Interviewer: What chemical problem does this site on the IrrE N-terminal-like domain-containing protein from Bacillota pose for a nanobody?

Designer: It mixes hydrophobic helix surfaces with loops and charges of both signs, so a binder must cover nonpolar patches while accommodating their polar neighbours. Every structure and binding outcome here is computed rather than measured.

Interviewer: The target sequence is: MIKNIVVELVKKYKTNCPFALAKELNINITYEPLGQTMGYYTKDFRIKFIHINQHLIKKERIFTCAHELGHAVVHTNVNTPFLKRHTLFSVAKIEREANTFAVELLLPDSTLQEYQEASLYTLADIAGIPKKLAELKKF

The starting nanobody is: QVQLVESGGGLVRTGGSLRLSCAASGSDSFALRVKWYRQAPGLQREWIATIGIDGRTDYASSVEGRFTGSRENEETVYLYLNNLEPEDTAVYYCEVRFFIGQGSYWGQGTQVTVSS

Computed backbone of the complex, before any changes:
Amino acid sequence: MIKNIVVELVKKYKTNCPFALAKELNINITYEPLGQTMGYYTKDFRIKFIHINQHLIKKERIFTCAHELGHAVVHTNVNTPFLKRHTLFSVAKIEREANTFAVELLLPDSTLQEYQEASLYTLADIAGIPKKLAELKKF
Amino acid sequence: QVQLVESGGGLVRTGGSLRLSCAASGSDSFALRVKWYRQAPGLQREWIATIGIDGRTDYASSVEGRFTGSRENEETVYLYLNNLEPEDTAVYYCEVRFFIGQGSYWGQGTQVTVSS
């Protein structure tokens, strides 16, 4: 499932950094003014882009990159600005999968084991994961 | 590219104080765990302090009560060295682990020399 995809990526490339993984996967990262939009993923022919709002604070930028990397890996041929063609349930599933990917990437089991004294919420906050998404972590 | 800068070392008299800093820049990671080590000539590198990602601090018994670590922000920590003694003379290193990424980073070290 999504967690297994993340575990395989981290094992192969020896990092859970979404920016480093994007580089390893030949995905371009661009920073641009996006107003209220945090980021999005596009694929133009064979070229993959993660677009990140240039005004994000660091924690938001990290989570956004991890989320869009989830689209690049799991939803490779879906251009996320154009999800209007999908049903409401299909859009929710696609976004839940990208959020699950980000949570599993930013909070690997080894980190939870290292900081067993801290709550999942505390670690999620440190990792830049929105509070309501921390419960996507699976054990 | 991550740049890790240690600073604040120097020459002080016995009983003096210094503030060391460990600052990271160029990282896309956030919140760092910092460990301080020191190495006197001819000796093994010695752990002296940990400033955790949640701000908790732990100290080696040799420095507890004299050294105080604090987190300035997600990219910078300080180590306050008080009541310094000649045996505190060493090169001081920070080892940094970011919450995301791989492995640890080491600075080049900052020299602390305590004279009689």

Numbering is sequential along each chain, with no antibody scheme. Each trial is compared with the baseline, the best design so far. If R33V were adopted in the binder's CDR1, would it be worth keeping?

Designer: No, predicted binding declines. R33 only grazes the target's Y115, yet with valine the complex has no reliable pose. So slight a contact doesn't explain the loss, and R33 stays.

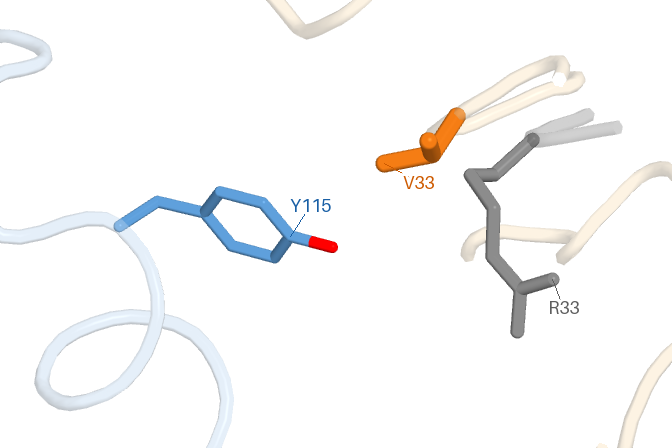
R33V beside target Y115, with the old side chain gray, the new one orange and target residues blue. Each close-up shows one of several predicted models, with close polar atoms joined by dashes; a bond that most other predictions lack is treated as absent in the text.

Interviewer: Is D28L, also in CDR1, predicted to bind less well than the baseline?

Designer: Yes, weaker binding is predicted. D28 rests against the target's F19. Leucine might seem a natural partner for an aromatic ring, but the variant's placement is uncertain, so no improved packing can be claimed.

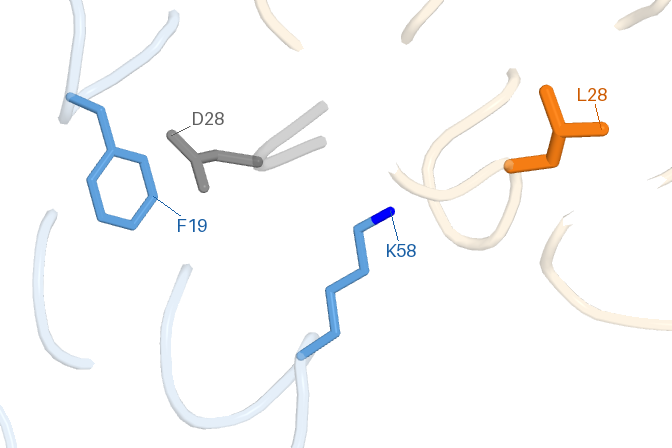
D28L laid onto the earlier design's pose, with target F19 and K58.

Interviewer: Is I100T in CDR3 likely to hurt the interaction?

Designer: Yes, it likely does. I100 lies against the target's N16, C17, I62 and L106, while the threonine variant has no dependable pose. A hydroxyl may be unwelcome on this partly nonpolar surface.

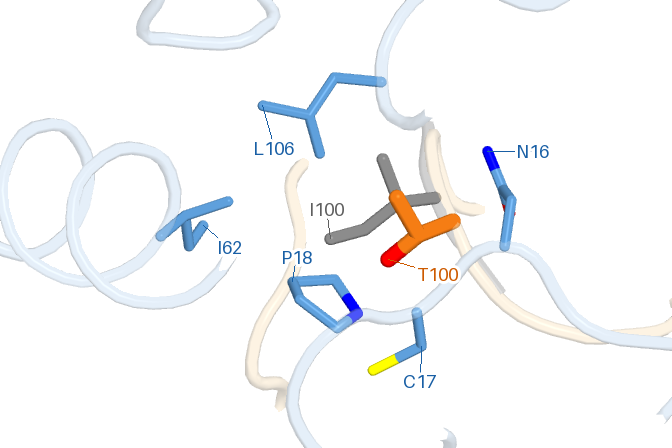
I100T with target N16, C17, P18, I62 and L106.

Interviewer: Would R33P be worth adopting?

Designer: No, modelled binding falls. As with valine, arginine's light touch on target Y115 gives way to an uncertain pose. Both replacements remove a long, charged side chain, which perhaps supports the binder in ways the contacts don't show.

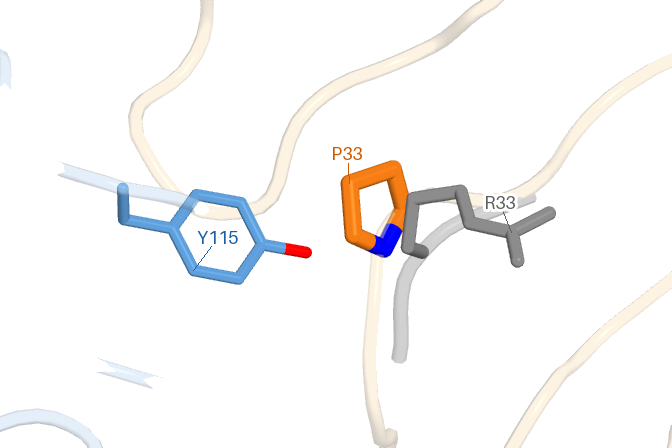
R33P laid onto the earlier design's pose, with target Y115.

Interviewer: Is weaker binding predicted for S27R in CDR1?

Designer: No, comparable binding is expected. S27 makes a backbone hydrogen bond to the target's K58. R27 instead makes one to target R61 and leans against it, while the binder's G26 takes over the bond to K58. Bringing positive charges together may offset any benefit. The baseline keeps serine.

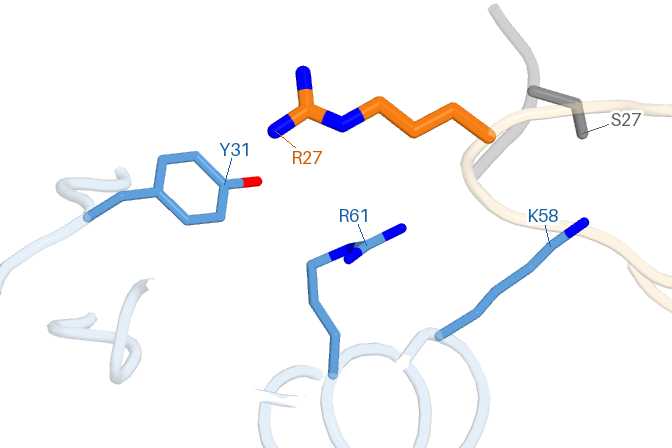
S27R with target Y31, K58 and R61.

Interviewer: Is F99Y in CDR3 likely to do harm?

Designer: Yes, it is predicted to weaken binding. F99 sits among the target's L107, T111, L123, I126 and A127, and with tyrosine no convincing pose emerges. This mostly hydrophobic patch plausibly cannot repay the cost of stripping water from the added hydroxyl.

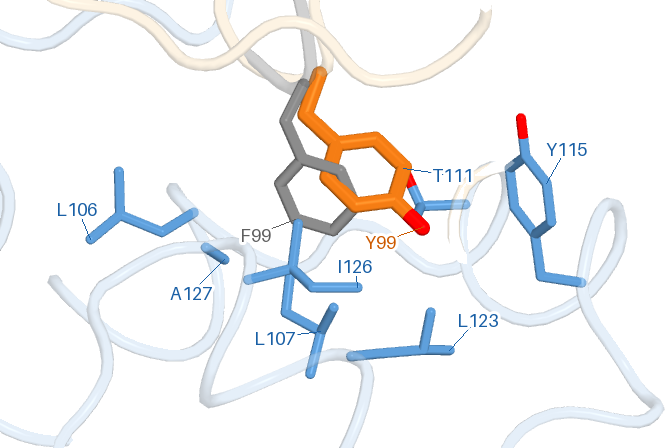
F99Y with target L106, L107, T111, Y115, L123, I126 and A127.

Interviewer: Would S29G in CDR1 be worth keeping?

Designer: Not especially; predicted binding barely changes. Serine and glycine both hydrogen-bond to the target's K58 through the backbone, which suggests the hydroxyl is dispensable. The binder's D28 also picks up target C17, without a clear benefit, so S29 stays.

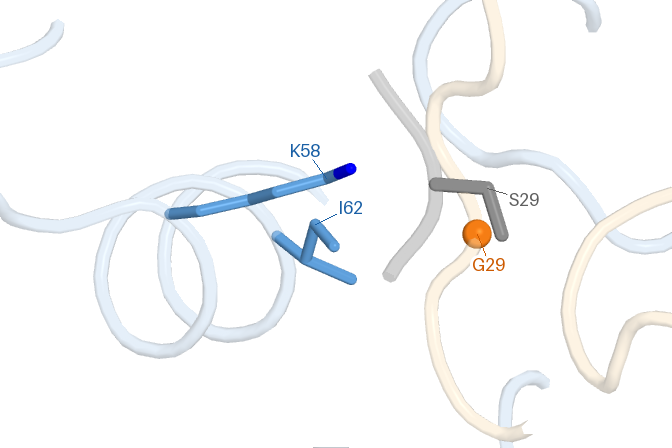
S29G with target K58 and I62.

Interviewer: Would I53P, in CDR2, be expected to bind less well?

Designer: No, better binding is predicted. Isoleucine contacts the target's Y115 and I126, whereas proline contacts Y115 and L123. Other binder residues settle in too: L32 against target T111, R33 against Y115 and D54 against A118. Proline's compact, rigid ring may let both loops sit closer. This variant becomes the baseline.

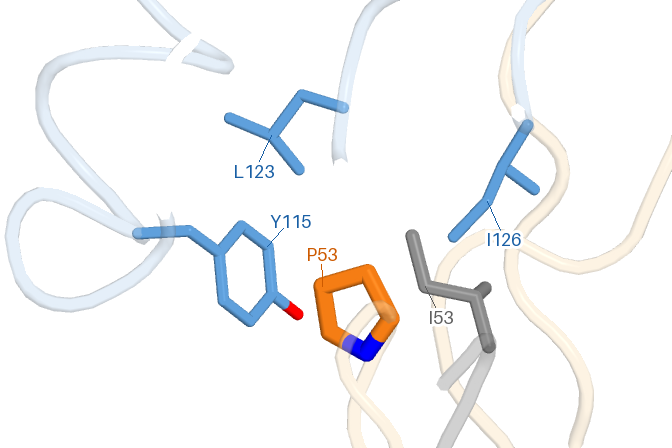
I53P with target Y115, L123 and I126.

Interviewer: Is P53L likely to hurt?

Designer: Yes, the prediction is that it does. Leucine keeps the target's Y115 but trades L123 for I126, much like the original isoleucine. The binder's F30 loses target I62, L32 loses T111 and D54 loses A118. Shape apparently matters here beyond hydrophobicity, and proline stays.

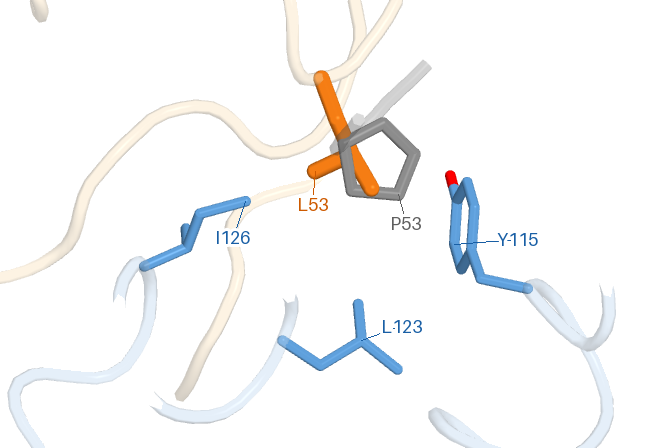
P53L with target Y115, L123 and I126.

Interviewer: If G52K were adopted in CDR2, would it be worth keeping?

Designer: Yes, predicted binding improves. Glycine has no lasting contact, but lysine lies along the target's Y115 and forms a salt bridge with E117. Its hydrocarbon stem and positive tip seem well matched to an aromatic ring beside an acid. The binder's I100 also reaches target P18. K52 joins P53 in the baseline.

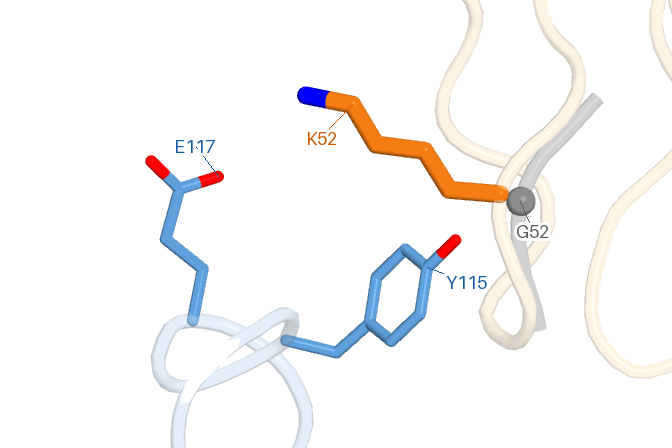
G52K with target Y115 and E117.

Interviewer: Would you expect I100F to fall below that baseline?

Designer: Yes, weaker binding is expected. Phenylalanine keeps isoleucine's contacts with the target's N16, C17, P18 and L106, and adds I62. However, the binder's F99 loses target L107 and L123, and G101 loses its backbone hydrogen bond to N16. The larger ring seems to gain its contact by displacing its neighbours.

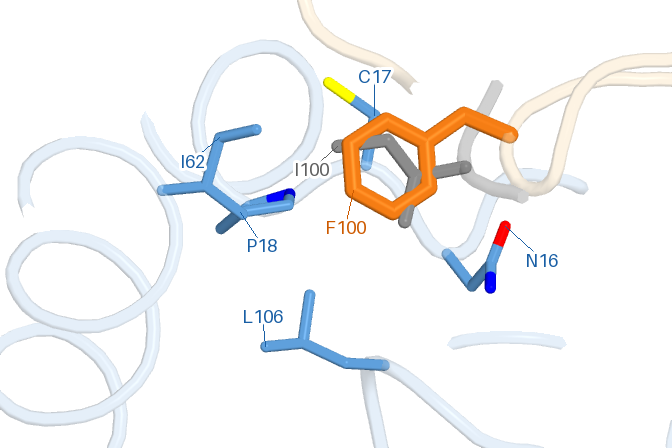
I100F with target N16, C17, P18, I62 and L106.

Interviewer: Is I100A likely to hurt the interaction?

Designer: No, it should actually help. Alanine keeps the target's N16 and C17 and gives up P18 and L106, while the binder's framework residues R71 and E74 come to rest on target I126. A small nonpolar group may let the whole nanobody seat better. Threonine, tried in the starting design, is also smaller than isoleucine, but remains branched and adds polarity. A100 enters the baseline.

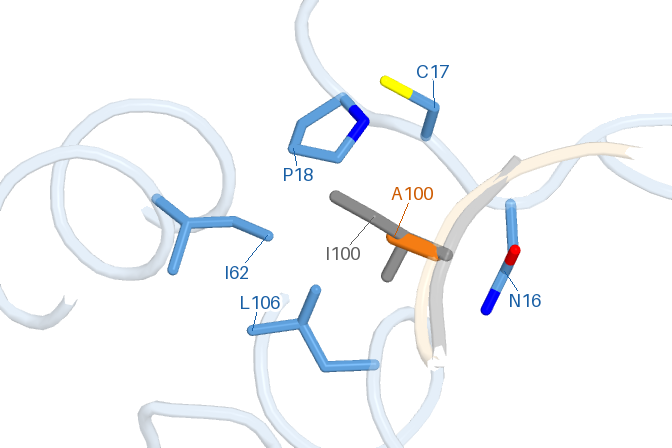
I100A with target N16, C17, P18, I62 and L106.

Interviewer: Would L32N in CDR1 be worth adopting?

Designer: No, predicted binding drops sharply. Leucine spans the target's T111 and Y115, while asparagine holds only Y115. The binder's F99 picks up T111, but Q102 loses target K14. A polar amide is probably a poor substitute for leucine's nonpolar cover on this surface.

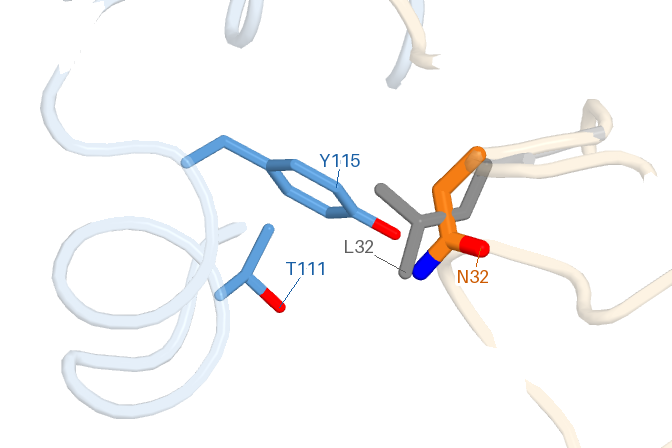
L32N with target T111 and Y115.

Interviewer: Would weaker binding be expected from P53A?

Designer: Yes, much weaker binding is predicted. Proline nestles against the target's Y115 and L123, whereas alanine merely brushes L123 and I126. The binder's R71 and E74 both leave I126, and E74 leaves target K59. With isoleucine and leucine also behind proline, the position seems to need its particular blend of modest bulk and backbone restraint.

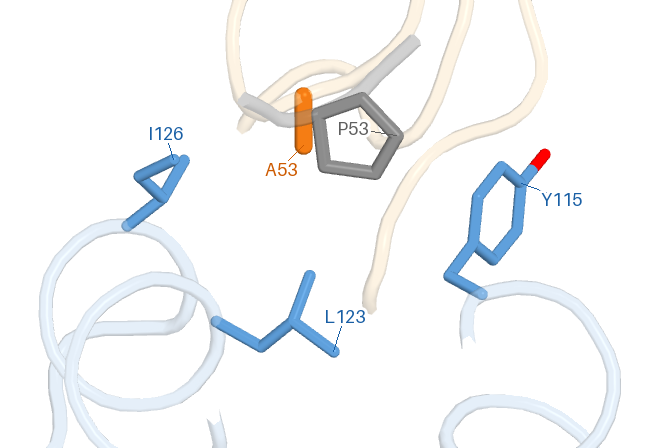
P53A with target Y115, L123 and I126.

Interviewer: Is R56S in CDR2 likely to be harmful?

Designer: Yes, it likely hurts. Arginine lies against the target's E117, forms a salt bridge with it and hydrogen-bonds to its backbone. Serine, short and uncharged, makes no stable contact. The binder's D54 also loses target A118, and R71 and E74 lose I126. A new hydrogen bond from binder Q102 to the backbone of target K14 evidently doesn't compensate.

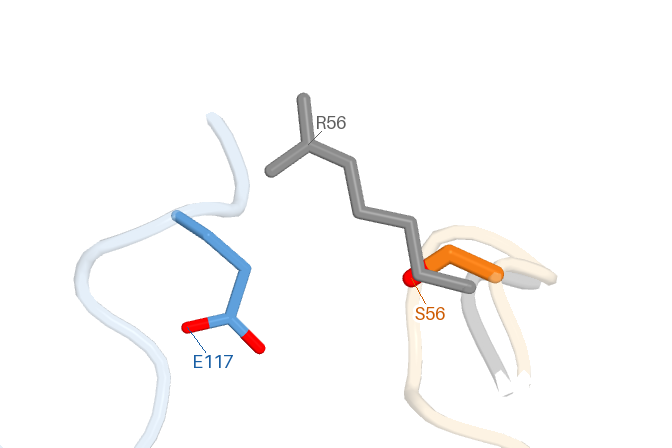
R56S with target E117.

Interviewer: If F99E were adopted, would it be worth keeping?

Designer: No, modelled binding declines greatly. In this baseline, F99 covers the target's L123, I126 and A127 and makes a backbone hydrogen bond to N16. Glutamate abandons that patch, lying against T15 and N16 and hydrogen-bonding to T15 and the C17 backbone. Binder Q102 gains a bond to the target's K14 backbone, but A100 loses N16 and C17, and K52 loses Y115. As with tyrosine, polarity appears ill suited to this position.

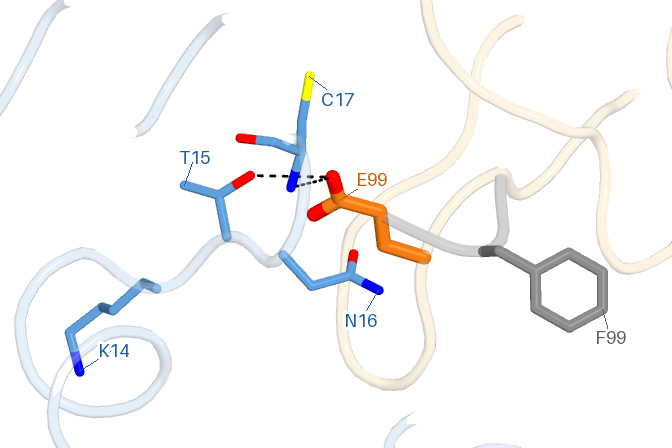
F99E with the old binder laid onto the new pose, showing target K14, T15, N16 and C17.

Interviewer: Is S27W predicted to bind less well?

Designer: Yes, far less well in the prediction. Tryptophan retains serine's backbone hydrogen bond to the target's K58 and adds no packing, while the binder's R71 loses target I126. The contacts don't explain so large a drop. Arginine was tolerated here in the starting design, so size alone is an unlikely cause.

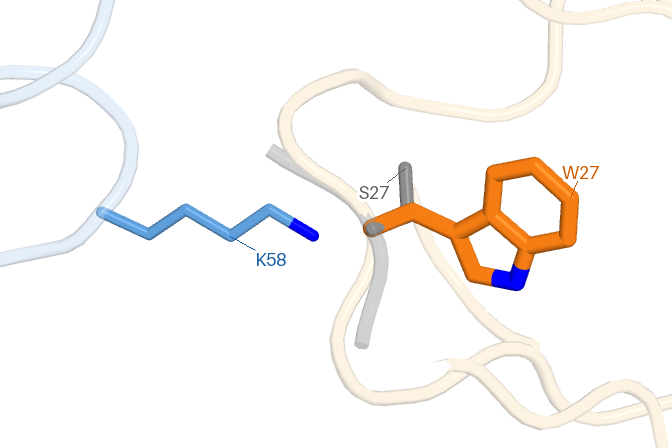
S27W with target K58.

Interviewer: Is S29Y likely to hurt the interaction?

Designer: Yes, it is predicted to hurt badly. Tyrosine keeps the backbone bond to the target's K58 and adds packing against C17, P18, F19 and I62. Elsewhere, the binder's K52 loses target Y115, R71 loses I126 and E74 loses K59. Since glycine was tolerated, the ring may act as a wedge that shifts the rest of the binder.

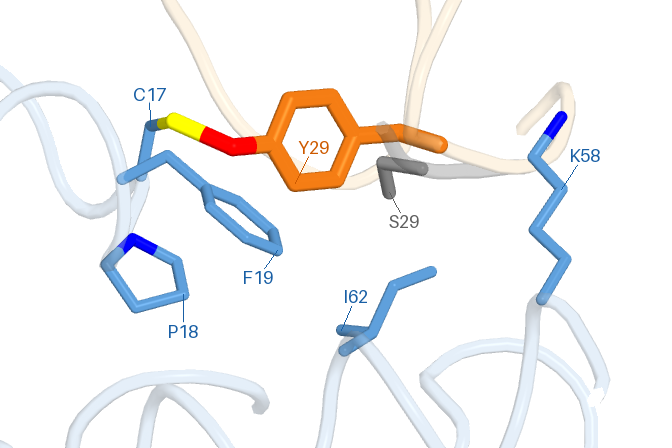
S29Y with target C17, P18, F19, K58 and I62.

Interviewer: Which design comes out best overall?

Designer: The one carrying I53P, G52K and I100A. It is predicted to bind far better than the start, with a confidently modelled interface.

Its sequence is: QVQLVESGGGLVRTGGSLRLSCAASGSDSFALRVKWYRQAPGLQREWIATIKPDGRTDYASSVEGRFTGSRENEETVYLYLNNLEPEDTAVYYCEVRFFAGQGSYWGQGTQVTVSS

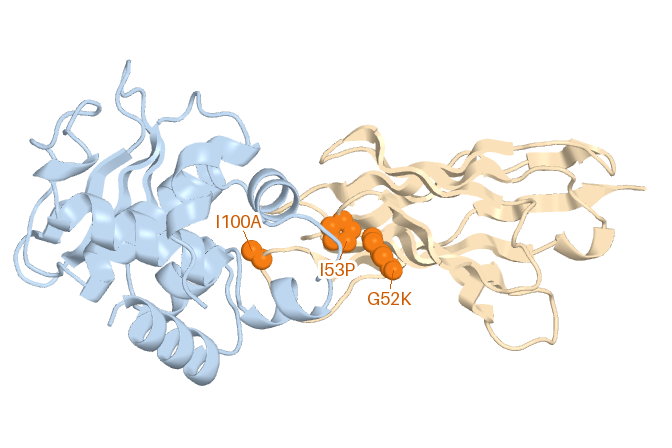
The whole final complex, with the target pale blue, the binder pale orange and side chains that differ from the start as orange spheres.

Interviewer: What does this target want from a binder?

Designer: The predictions favor nonpolar cover on its helices: binder F99 on target L123, I126 and A127, L32 on T111 and Y115, and P53 on Y115 and L123. Beside F99, they favor a small alanine at 100, with the CDR3 backbone hydrogen-bonding to target N16.

Around target Y115 and E117, they favor long, positive side chains at binder positions 33, 52 and 56. In the final model, R33 and K52 lie against Y115, and only R56 retains a salt bridge to E117.

At target K58, they favor backbone hydrogen bonds from binder S27 and S29, with D28 kept against target F19. The binder's F30 and E75 also engage K58, and E74 pairs with target K59, though no trial replaces those three.

They disfavor polar replacements at binder positions 32, 99 and 100, large aromatics at 27, 29 and 100, and losing the proline at 53. An added contact is worth little in these models if the rest of the interface loosens to make room for it.